The binder covers one face of a helix and a neighbouring strand on its target, a DUF2188 domain-containing protein from Kribbella. None of these binders has been made or tested; every structure and binding effect is computed.

Target: MSTPALSDKTPRRPAPGSDLARGVPAEFVETYYVDGAWHSRRHDSRVPFASGDDELDQIALGSQVARWNRLPHIIRTASGDIAEVLYVS

Starting binder: SPEALLKLFQMKVRVVAMAIKLGLKYLKAGDYEASEGMINVAREAQQDARELSAILERVAKDRAGLREAQRDLKEASRKLEALQKLYRRLAN

Here is the predicted structure of the unmutated complex.
């Protein structure tokens, strides 16, 4: 996954400034819930590379992308809180 | 547990399928780097699934569920090969 920007019309996630200021990794793949759907994005893109209705599918896809890119995977709850940060070797 | 391993196998098969769809979408849009990235994600998940399949042949109790997921993996693998061939023709 060398290209984070996907240019399609999927919903965009607002910037999570306060989480970043509190020691969240600077480089990551994030799976989060916005506007009735689950999304996965790379840290350097506001636009998710994948979206879908199923939480576990998006977590699984996000984890695989994170593993390929050797990035940690941030998994959020539907309310936006960080549920887990997984470091993948 | 064999049940947990089967769920993981099924999940890996779904990841392969999702990555193929995204890879094709990017290829049609001319985003070859993103397409290649998704092809690589699909191949990694496919490898994981194949390893799980071998374990599950010995330990799975839900044989029908296993066979269904193995069939889905075979179909996804065929589609992945086709996507890679198309990628090579268009990106080169």
């Amino acid at each position: 996954m060398s290209t984070p920007a996907l240019s399609d019309k999927t919903p965009r996630r607002p910037a999570p400034g306060s989480d970043l200021a509190r020691g969240v990794p600077a480089e990551f793949v994030e799976t989060y819930y916005v506007d009735g759907a689950w999304h996965s994005r790379r840290h350097d893109s506001r636009v998710p590379f994948a979206s879908g209705d199923d939480e576990l599918d998006q977590i699984a896809l996000g984890s695989q992308v994170a593993r390929w890119n050797r990035l940690p995977h941030i998994i959020r709850t539907a309310s936006g809180d960080i549920a887990e940060v997984l470091y993948v070797s | 547990s064999p049940e947990a391993l089967l769920k993981l196998f099924q999940m890996k098969v779904r990841v392969v399928a999702m990555a193929i769809k995204l890879g094709l979408k990017y290829l049609k849009a001319g985003d070859y780097e993103a397409s290649e990235g998704m092809i690589n994600v699909a191949r990694e998940a496919q490898q994981d699934a194949r390893e799980l399949s071998a374990i599950l042949e010995r330990v799975a109790k839900d044989r029908a569920g296993l066979r269904e997921a193995q069939r889905d993996l075979k179909e996804a693998s065929r589609k992945l090969e086709a996507l890679q061939k198309l990628y090579r023709r268009l990106a080169n």

Two binder helices form the interface. Each design makes replacements in the template, the best binder so far. Replaced residues belong to the binder, and the residues they touch belong to the target.

## Design 1

Met11, in the first helix, rests on target Leu56 and Ala60; Met38, in the second, touches target Met1. How would M11L+M38F fare against the starting binder?

Likely far better, and this becomes the template. Leu11 keeps Ala60, while Phe38 reaches Phe49 and Val65. Binder Leu22 gains contact with target Leu61, though binder Tyr26 loses its hydrogen bond to the Phe49 backbone. Improved hydrophobic packing may explain the gain, but neither replacement can be credited alone.

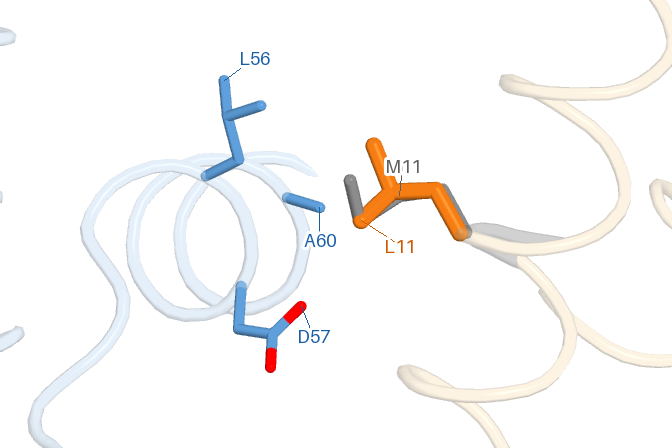
M11L beside target Leu56, Asp57 and Ala60, with the old side chain gray, the new one orange and target residues blue. Dashes in these pictures mark polar contacts in a single prediction; the discussion ignores those that don't recur across predictions.

## Design 2

Asn40 lies against target Trp68. Glu44 hydrogen-bonds to Gln64 and forms a salt bridge with Arg67. What would you anticipate from N40S+E44L?

A decline in predicted binding. Ser40 still meets Trp68, and Leu44 touches all three target residues, but nonpolar contact probably cannot make up for the lost polar bonds.

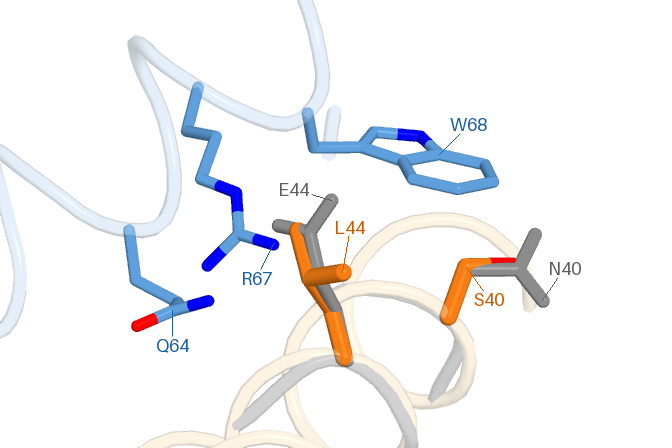
N40S+E44L near target Gln64, Arg67 and Trp68, with the template laid onto the new pose.

## Design 3

Lys12 hydrogen-bonds to target Gln64, close to the like-charged Arg67. Asp48 bonds to both. How does K12R+D48P affect the bound state?

It is strongly destabilised in the prediction, with no reliable pose. Proline removes a carboxylate and can disrupt the helix, while arginine keeps a positive charge beside Arg67.

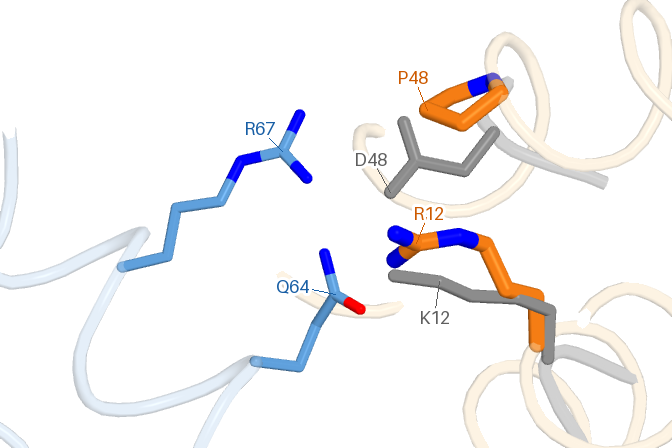
K12R+D48P laid onto the template's pose, near target Gln64 and Arg67.

## Design 4

Leu22 sits against target Ala50 and Leu61, and Asp48 bonds to Gln64 and Arg67. Does L22R+D48E give the target a stronger partner?

No, a much weaker one is predicted, and its placement is uncertain. Arginine may be too long or too charged for this spot, and glutamate, though still acidic, may overreach its partners.

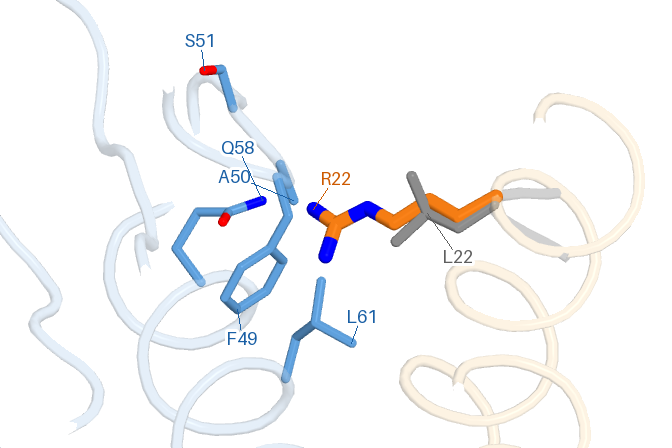
L22R laid onto the template's pose, near target Phe49, Ala50 and Leu61.

## Design 5

Val41 nestles among target Gln64, Val65 and Trp68, while Leu22 meets Ala50 and Leu61. Is there any binding penalty from L22R+V41P?

Yes, a large predicted penalty, and no dependable pose emerges. Proline could distort the second helix at a central contact, although Arg22 may also be responsible.

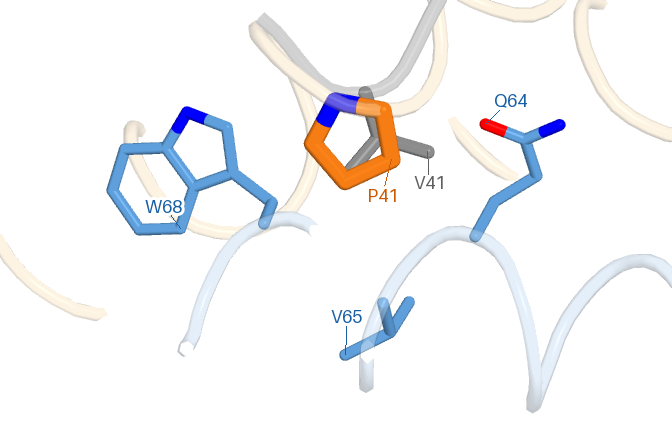
V41P near target Gln64, Val65 and Trp68.

## Design 6

Phe38 contacts target Phe49 and Val65; Glu44 bonds to Gln64 and Arg67. Were the binder to carry F38L+E44I, how would it fare?

Likely far worse than the template, with no convincing pose. Leucine offers less surface than the aromatic ring, and isoleucine cannot form the salt bridge; either loss could matter.

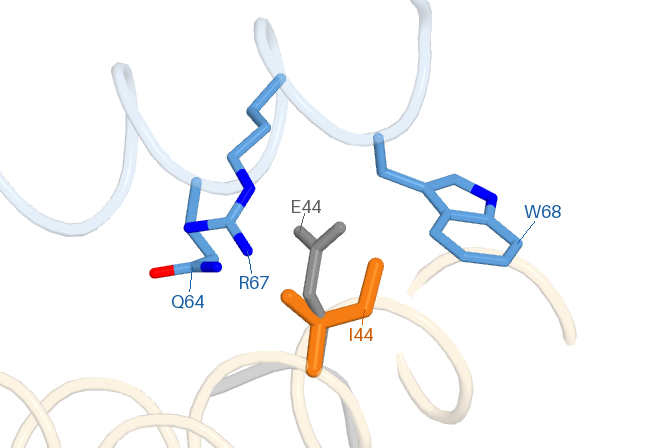
E44I laid onto the template's pose, near target Gln64, Arg67 and Trp68.

## Design 7

Val15 fits against target Ala60, Leu61 and Gln64, and Leu22 against Ala50 and Leu61. What would you expect from V15W+L22F?

A steep decline in computed binding, leaving the pose unresolved. Two larger aromatic side chains probably crowd the target helix.

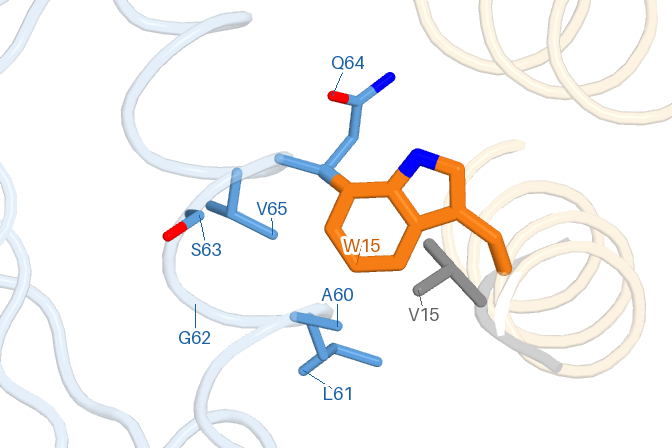
V15W near target Ala60, Leu61 and Gln64.

## Design 8

Asn40 touches target Trp68, and Ala45 touches Gln64. How would you characterise the impact of N40D+A45K on the bound state?

The modelled complex is destabilised, and the binder sits differently. Asp40 has no consistent partner, while Lys45 contacts Leu86 and forms a salt bridge with Glu84. Lysine may not fit where alanine did, and the new salt bridge apparently fails to compensate.

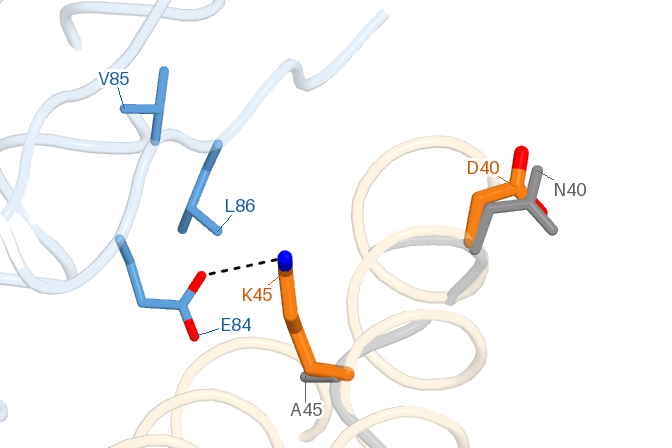
N40D+A45K with target Glu84, Val85 and Leu86, the template laid onto the new pose.

## Design 9

Leu11 rests on target Ala60, and Leu22 on Ala50 and Leu61. Does L11M+L22F make a stronger partner?

No, the prediction is for a far weaker one without a trustworthy pose. Met11 was accommodated in the starting binder, so suspicion falls on the bulk of Phe22, though it is not tried alone.

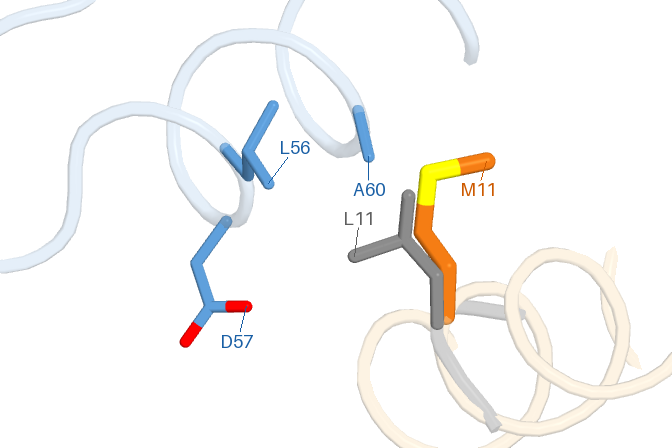
L11M laid onto the template's pose, near target Leu56, Asp57 and Ala60.

## Design 10

Arg14 forms a salt bridge with target Asp57, and Leu22 contacts Ala50 and Leu61. Any binding penalty from R14W+L22W?

Yes, a heavy one is predicted, and the binder cannot be placed reliably. Trp14 gives up the charge pairing, and Trp22 may be too large.

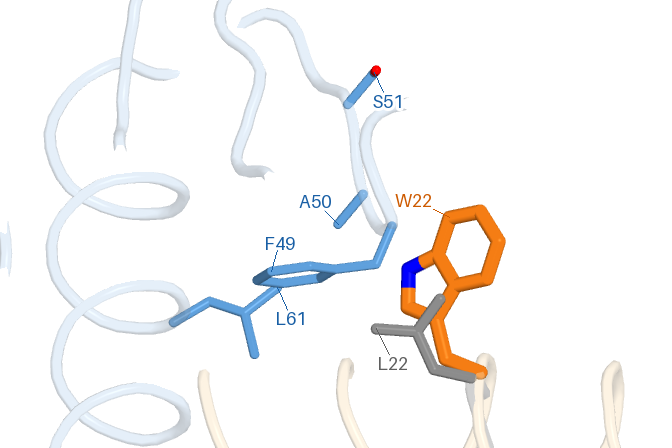
L22W laid onto the template's pose, near target Phe49, Ala50 and Leu61.

## Design 11

Lys12 bonds to target Gln64 near Arg67, while Phe38 lies against Phe49 and Val65. How would K12R+F38L compare with the template?

Likely far worse, with no settled pose. Both replacements look conservative, but arginine may sit awkwardly beside Arg67, and leucine may underfill the ring's place.

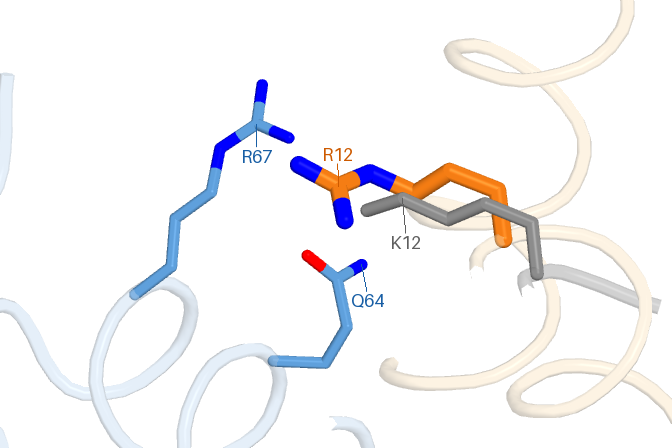
K12R near target Gln64 and Arg67.

## Design 12

Tyr26 only grazes target Phe49, whereas Asp48 bonds to Gln64 and Arg67. What outcome would you anticipate from Y26E+D48Q?

A sharp decline in predicted binding, and the pose is in doubt. Neutral glutamine cannot keep the salt bridge. The slight contact at position 26 says little about glutamate's role.

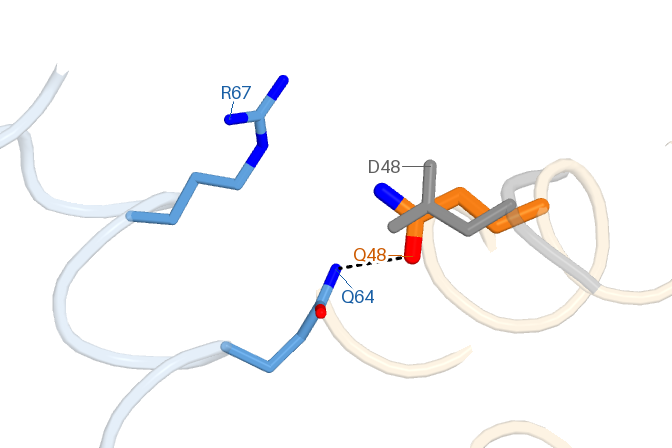
D48Q near target Gln64 and Arg67.

## Design 13

Asn40 meets target Trp68, and Ala45 lies against Gln64. What does N40V+A45T do to the bound state?

It is greatly destabilised in the model, and the pose shifts. Val40 keeps Trp68, but Thr45 scarcely reaches Gln64, and binder Glu44 and Asp48 both lose their hydrogen bonds to it. Branched threonine may push the helix out of position.

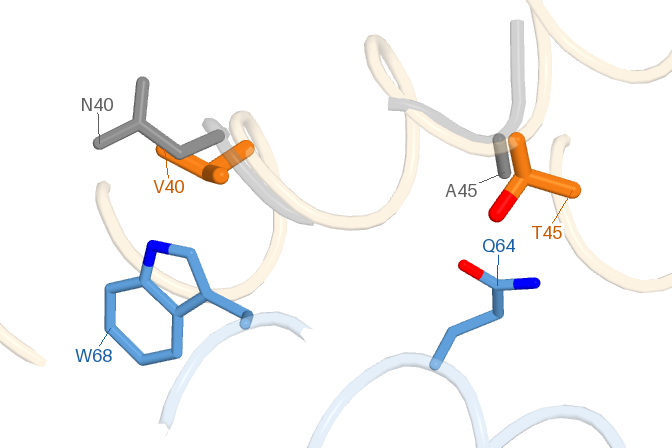
N40V+A45T near target Gln64 and Trp68.

## Design 14

Glu44 bonds to target Gln64 and Arg67, and adjacent Ala45 touches Gln64. Would E44L+A45F give the target a stronger partner?

No, a far weaker one is expected, bound in a different pose. Leu44 finds no lasting contact, and Phe45 lands on Ile59 and Leu86. Lost polar bonds and added bulk plausibly dislodge the helix.

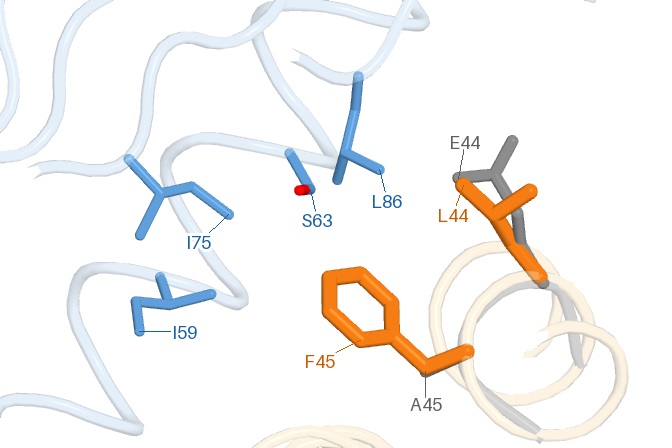
E44L+A45F with target Ile59, Ser63, Ile75 and Leu86, the template laid onto the new pose.

## Design 15

Leu22 contacts target Ala50 and Leu61, and Ala45 contacts Gln64. Is there a binding penalty from L22V+A45V?

Yes, a large computed penalty, with no credible pose. Valine may be too short at 22 and too wide at 45, and it favors helices less than either original residue.

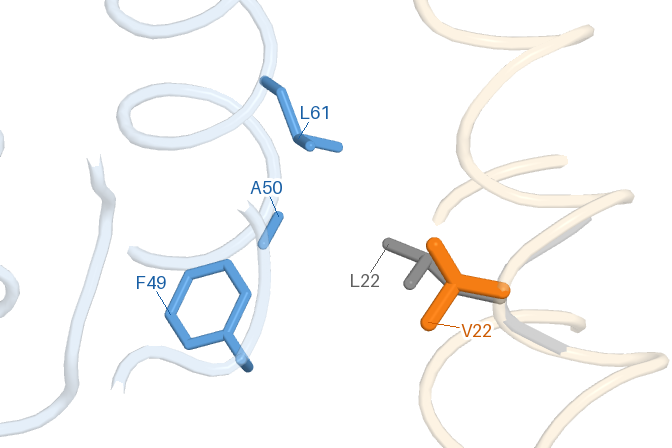
L22V laid onto the template's pose, near target Phe49, Ala50 and Leu61.

## Design 16

Leu22 lies on target Ala50 and Leu61; Glu44 bonds to Gln64 and Arg67. How would L22Q+E44D fare against the template?

Likely better, and it becomes the new template. Gln22 keeps Ala50 and hydrogen-bonds to the Phe49 backbone, as binder Tyr26 now does again. Asp44 retains both polar bonds and touches Trp68. The added bonds to the strand may explain the gain, though the two replacements are not separated.

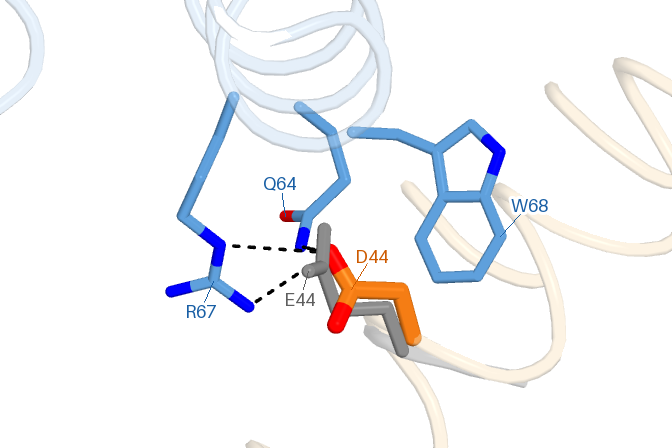
E44D near target Gln64, Arg67 and Trp68.

## What the target wants

Design 16 is the best overall, carrying M11L+L22Q+M38F+E44D. Its interface is modelled with confidence, and its predicted binding is far better than the starting binder's.

Final binder: SPEALLKLFQLKVRVVAMAIKQGLKYLKAGDYEASEGFINVARDAQQDARELSAILERVAKDRAGLREAQRDLKEASRKLEALQKLYRRLAN

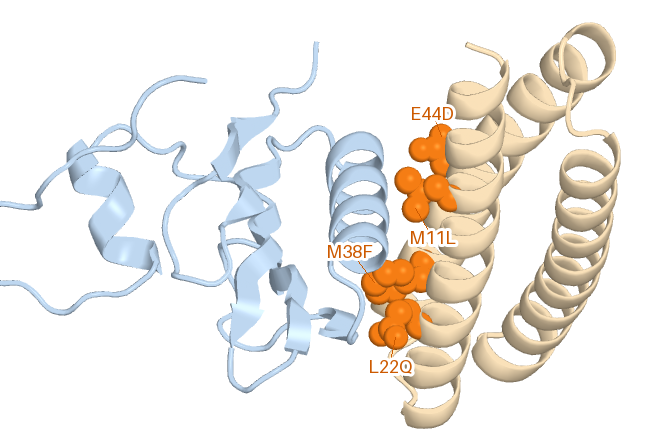
The final complex, with the target pale blue, the binder pale orange and side chains that differ from the start as orange spheres.

The predictions favor a hydrophobic centre with polar edges, although paired replacements leave each position's share uncertain. Binder Leu11, Val15, Met18 and Val41 cover the target helix from Leu56 to Trp68, Asn40 rests on Trp68, and aromatic Phe38 meets Phe49.

Around these, short acidic side chains at binder positions 44 and 48 pair with target Arg67 and join Lys12 in hydrogen-bonding to Gln64. Binder Arg14 pairs with target Asp57, and Gln22 and Tyr26 bond to the Phe49 backbone.

The predictions favor keeping position 45 as small as alanine. They argue against proline in the second helix, losing the charge at 14, 44 or 48, aromatic bulk at 15 or 22, arginine at 12 or 22, and leucine at 38.